The target, a bacterial KTSC domain-containing protein: MNMIPVSSSNIASIGYENGTLYVAFNRGGLYAYSGVPVSIYHGLMSASSHGSYLASHVKGIYPYRRIG

The starting design, a 93-residue minibinder: MSKSEKLKDLIDEAFNYFDFFEDSGDIEAFKNFKEIMIEAFKLLKKMKGLSKEEKKYLKKFLKIVKKKKKKYKKKLKELLNIFNFIKKIVESQ

The site on the target combined strand residues F25, G28, Y31, Y33, Y64 and R66, helical residues G51, S52, L54 and A55, and loop residues S9, N10, R27 and K59. It thus offered aromatic and aliphatic surface alongside polar groups and positive charges. All structures and outcomes here were computed, with each verdict resting on a predicted interface and none on an experiment.

The first candidate, D19Y+D26S+E35Y, replaced acidic residues in the binder's first helix, the following loop and the second helix. Their original partners were unknown, because the starting design could not be placed reliably on the target. Predicted affinity fell. The placement remained uncertain, so no contact explained the loss.

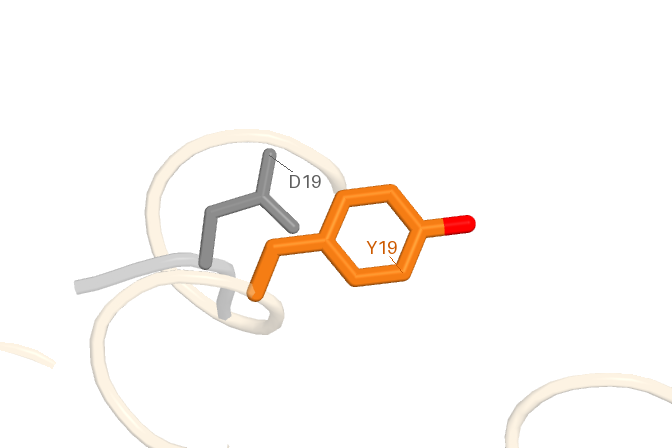
The change D19Y, with the old binder laid onto the new pose, the old side chain gray and the new one orange; target residues, blue in these close-ups, are here too distant to be drawn. Here and below, any dashes link polar atoms that lie close in one sampled model; the text counts only contacts that most of the models share.

E13L+F20L put leucine at two first-helix positions of the starting design, neither with an assignable partner. This candidate was a poorer predicted binder. It too lacked a dependable pose, and the effects of removing a charge and a ring could not be separated.

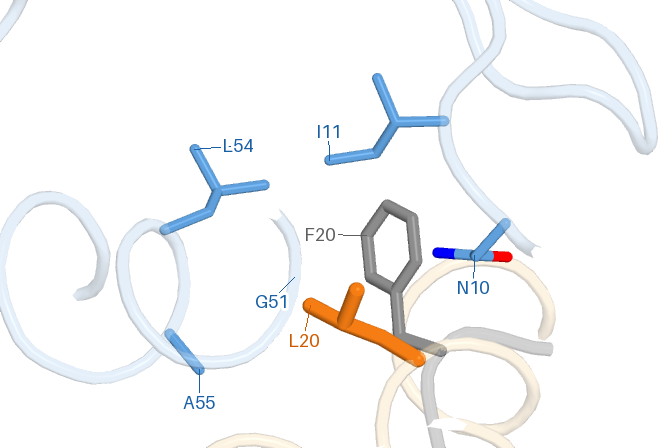
F20L, with the old binder laid onto the new pose, near target N10, I11, G51, L54 and A55.

Y17F removed the hydroxyl from a first-helix tyrosine whose contacts were likewise unknown. Computed binding stayed about level. No clear binding mode emerged, and the tyrosine was retained.

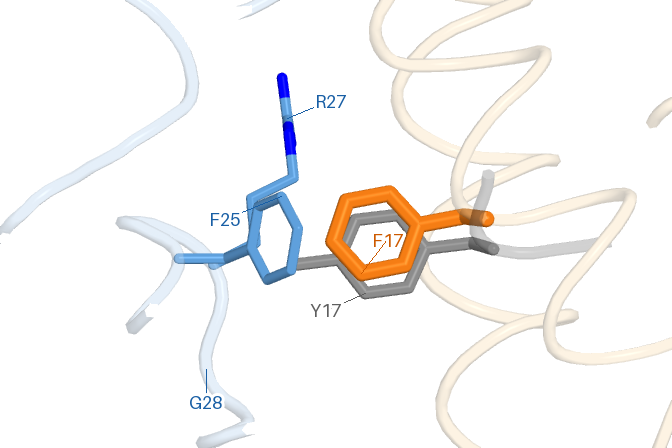
Y17F beside target F25, R27 and G28.

E13G+F20S cut the first-helix glutamate and phenylalanine, still without known partners, down to very small residues. Computed binding went down, leaving the starting design as the running best. The pose was again unresolved, although lost nonpolar surface or glycine's tendency to loosen a helix may have contributed.

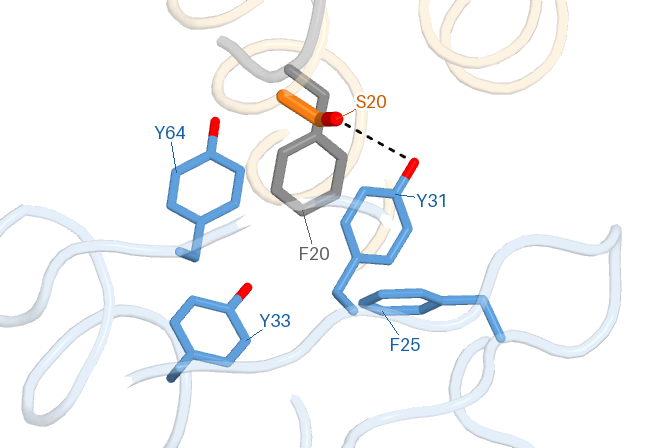
F20S with target F25, Y31, Y33 and Y64.

F15A+N16F in effect moved a phenylalanine one step along the first helix, between positions with no established contacts. Predicted affinity rose sharply, and the candidate became the running best. The binder now had a well-defined pose, with F16 against target F25, L54, A55 and K59, and A15 against target K59. One step turns a side chain about a hundred degrees around a helix, so the ring probably now faced a hydrophobic patch that asparagine had suited poorly. Removing the bulk at position 15 may also have mattered, as neither change was tested alone.

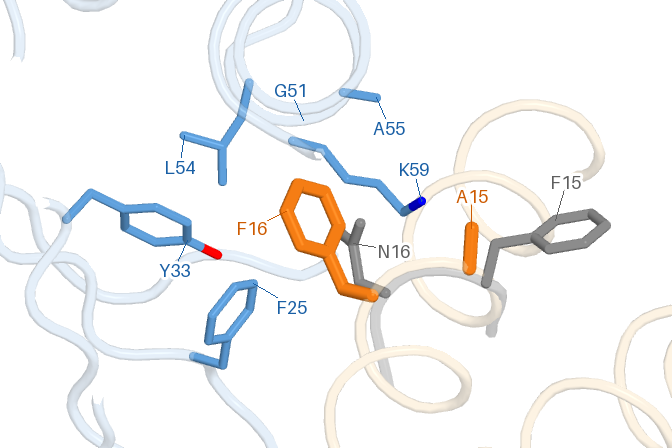
N16F and F15A among target F25, Y33, G51, L54, A55 and K59.

F20M put a flexible chain in place of a first-helix ring that lay against target F25, Y31 and Y64. Predicted affinity was lower, and phenylalanine stayed. Methionine reached both tyrosines but not target F25, while target R27 gained a contact with binder E13 and lost one with binder N32. A broad, flat ring apparently spanned this aromatic cluster better.

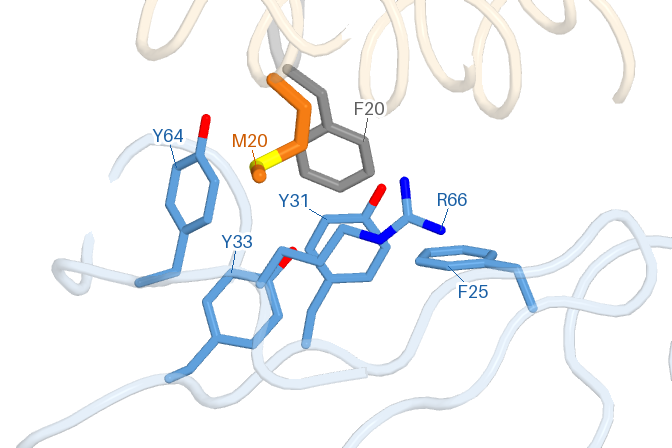
F20M with target F25, Y31, Y33, Y64 and R66.

I36L exchanged a second-helix isoleucine, which rested against target R27, for its isomer. Computed binding went down steeply, and the change was dropped. Leucine still met the same arginine, so the contacts did not explain the loss. Moving the branch point outward may have put bulk where it fitted poorly.

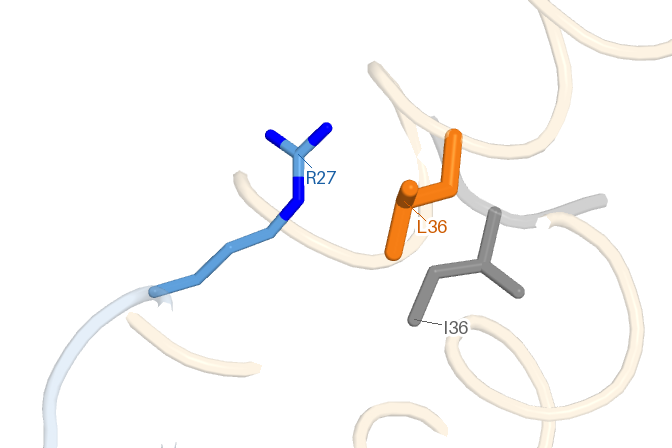
I36L next to target R27.

D12I+S24L+E35D altered both ends of the first helix's contact region and a position in the second helix. Binder D12 had hydrogen-bonded to target S52 and touched target A55, binder S24 had no persistent partner, and binder E35 had formed a salt bridge with target R27. The candidate was a better predicted binder, and all three changes were carried forward.

I12 now lay against target S52 and L24 against target Y31 and Y64, whereas D35 only grazed target R27. Elsewhere, binder E13 came into contact with that arginine, and binder D26 gained a hydrogen bond to target Y31. Added nonpolar contact plausibly outweighed the lost polar interactions, but no single change could be credited.

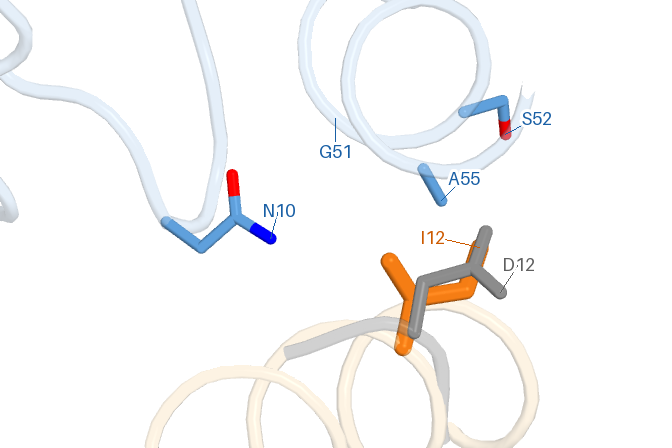
D12I with target N10, G51, S52 and A55.

I36A reduced the second-helix side chain lying against target R27 to a methyl group. Predicted affinity was higher, making this the running best. Alanine made only glancing contact with the arginine. Taken with the leucine result, this suggested that bulk here could hinder target R27 from settling among its polar partners, though the two substitutions were made in different backgrounds.

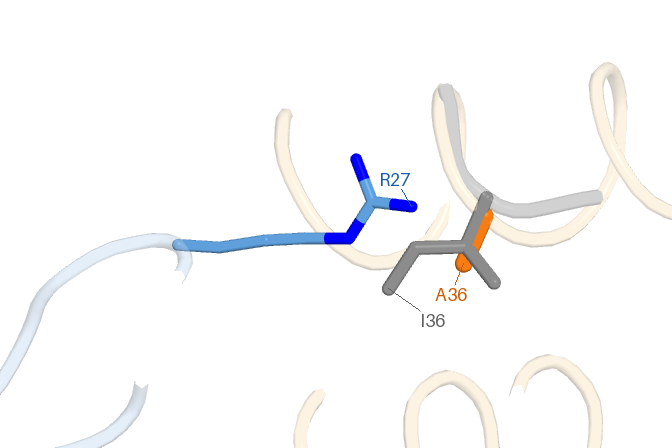
I36A next to target R27.

F33M changed a second-helix residue that had no lasting contact with the target. Predicted affinity fell markedly, and the running best stood. Methionine made no lasting contact either, leaving the interface without a direct explanation. The phenylalanine may have supported the binder's own core and so held the contact helices in position.

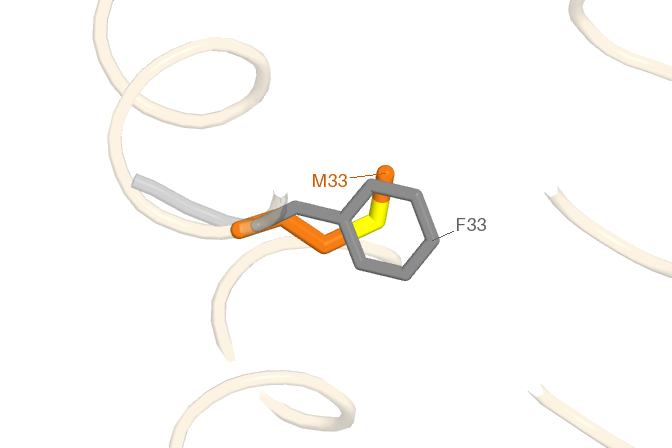
F33M, with no target residue near enough to be drawn.

E13D+F20L+D35M came next. Binder E13 had touched target N10 and formed a salt bridge with target R27, binder F20 had covered target F25, Y31 and Y64, and binder D35 had just brushed the arginine. The result was a much poorer predicted binder, which was set aside. It could no longer be placed with confidence. Loss of the ring was a reasonable suspect given F20M, but this candidate alone could not assign the blame.

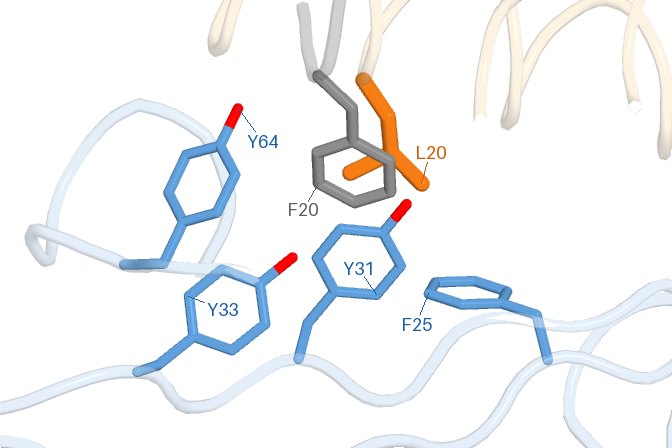
F20L with target F25, Y31, Y33 and Y64.

E13D alone shortened the acidic side chain that met target N10 and R27 by one methylene. Computed binding went up, and the change joined the running best. Aspartate kept the salt bridge and added a hydrogen bond to target N10. Binder I12 also gained contact with target N10, and binder N32 formed a hydrogen bond to the backbone of target R27. The shorter chain seemed to position its carboxylate to serve both partners. The preceding loss therefore probably arose from F20L, D35M or the changes acting in combination.

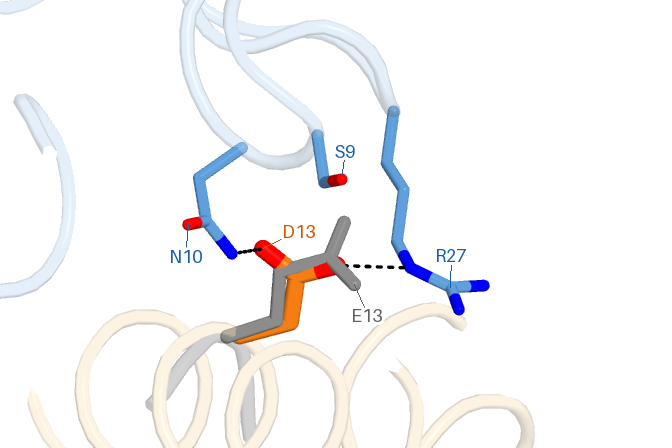
E13D with target S9, N10 and R27.

D9H+F20Y+D26T changed residues spread along the interface. In the first helix, binder D9 had hydrogen-bonded to target S9 and, through a backbone interaction, to target N10, while binder F20 had occupied the aromatic cluster. In the loop, binder D26 had a hydrogen bond to target Y31 and a salt bridge with target R66. Predicted affinity was far lower, and none of the changes was kept.

The binder adopted a different pose. H9 hydrogen-bonded to target R66, Y20 hydrogen-bonded to target Y33 and lay against target K59 and Y64, and T26 had no consistent partner. Removing two carboxylates while adding a hydroxyl to the ring may have undermined the earlier arrangement, though their shares were unknown.

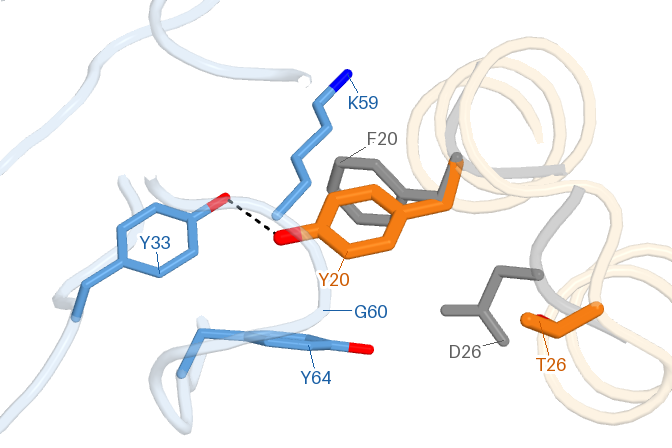
F20Y and D26T, with the old binder laid onto the new pose, and target Y33, K59, G60 and Y64.

D9E+F61L lengthened the aspartate that engaged target S9 and N10 and replaced a third-helix phenylalanine with no regular target contact. Computed binding went down a long way, and the pair was discarded. E9 still touched target S9 and kept the backbone hydrogen bond to target N10, but its hydrogen bond to the serine was gone. Binder D13 also lost its packing against target R27, and L61 remained off the interface. Either the altered polar contacts or a disturbed binder core could have been responsible.

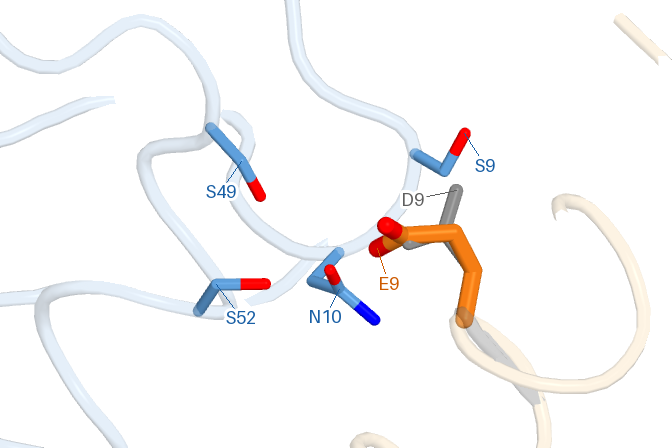
D9E with target S9, N10, S49 and S52.

M1I replaced the binder's first residue, which only skimmed target S9. Predicted affinity was essentially unchanged, and methionine stayed. Isoleucine made the same marginal contact, consistent with a chain end that contributed little.

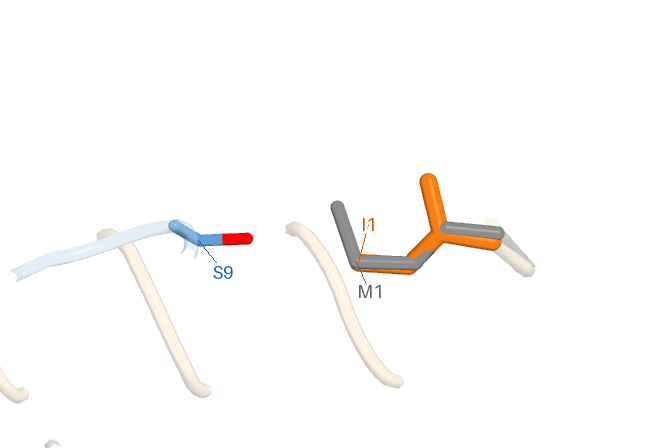
M1I near target S9.

D9E alone extended the binder residue that hydrogen-bonded to target S9 and N10. Computed binding held about steady, so aspartate was retained. Glutamate again gave up the hydrogen bond to the serine while keeping the other contacts, which suggested that this bond was dispensable. The large loss with D9E+F61L thus pointed to F61L, alone or together with D9E, perhaps acting through the binder's fold.

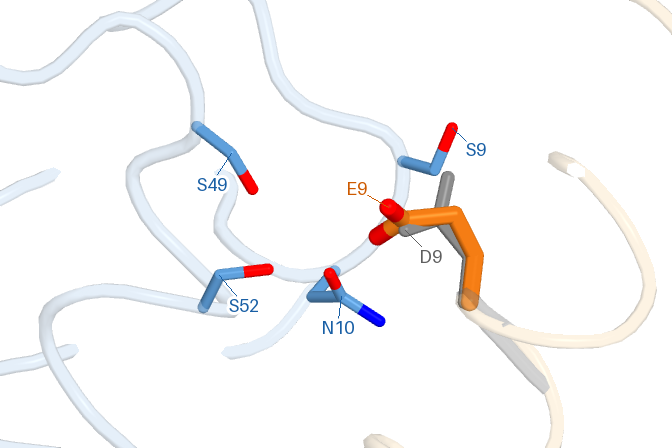
D9E as a single change, with target S9, N10, S49 and S52.

The best design overall carried D12I+E13D+F15A+N16F+S24L+E35D+I36A. It had a confidently modelled interface and was a far better predicted binder than the start.

Its sequence was: MSKSEKLKDLIIDAAFYFDFFEDLGDIEAFKNFKDAMIEAFKLLKKMKGLSKEEKKYLKKFLKIVKKKKKKYKKKLKELLNIFNFIKKIVESQ

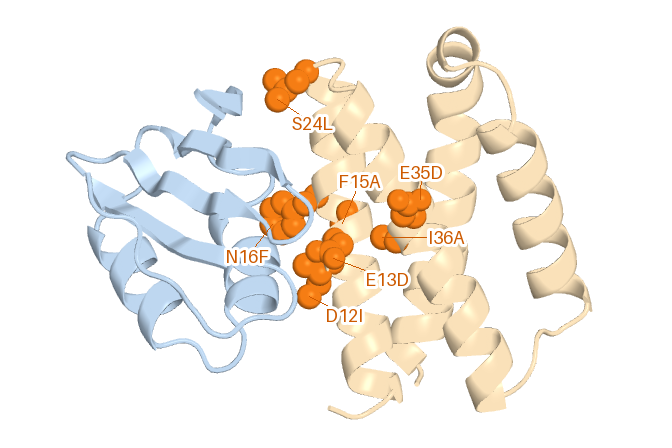
The whole final complex, with the target pale blue, the binder pale orange and the side chains that differ from the start shown as orange spheres.

Against this target, the predictions favored a helix with a hydrophobic face built around two phenylalanines. Binder F16 met target F25, L54, A55 and K59, and binder F20 spanned target F25, Y31 and Y64. Aliphatic residues at binder positions 12 and 24 extended that face. Binder Y17 added a ring against target F25 and R27 and a hydrogen bond to the backbone of target G28.

Around this face, the favored design matched the target's positive charges with acids: binder D13 and E39 paired with target R27, binder D19 with target K59, and binder D26 with target R66. Binder D9, D23 and N32 supplied further hydrogen bonds, though most of these polar contacts were never tested singly. Aspartate was preferred to glutamate at binder position 13, either served at 9, and alanine did best among the residues tried at 36. The predictions argued against leucine at 36, against replacing binder F20, since every candidate that did so fared worse, and against disturbing binder F33 and probably F61, whose rings appeared to matter without directly engaging the target.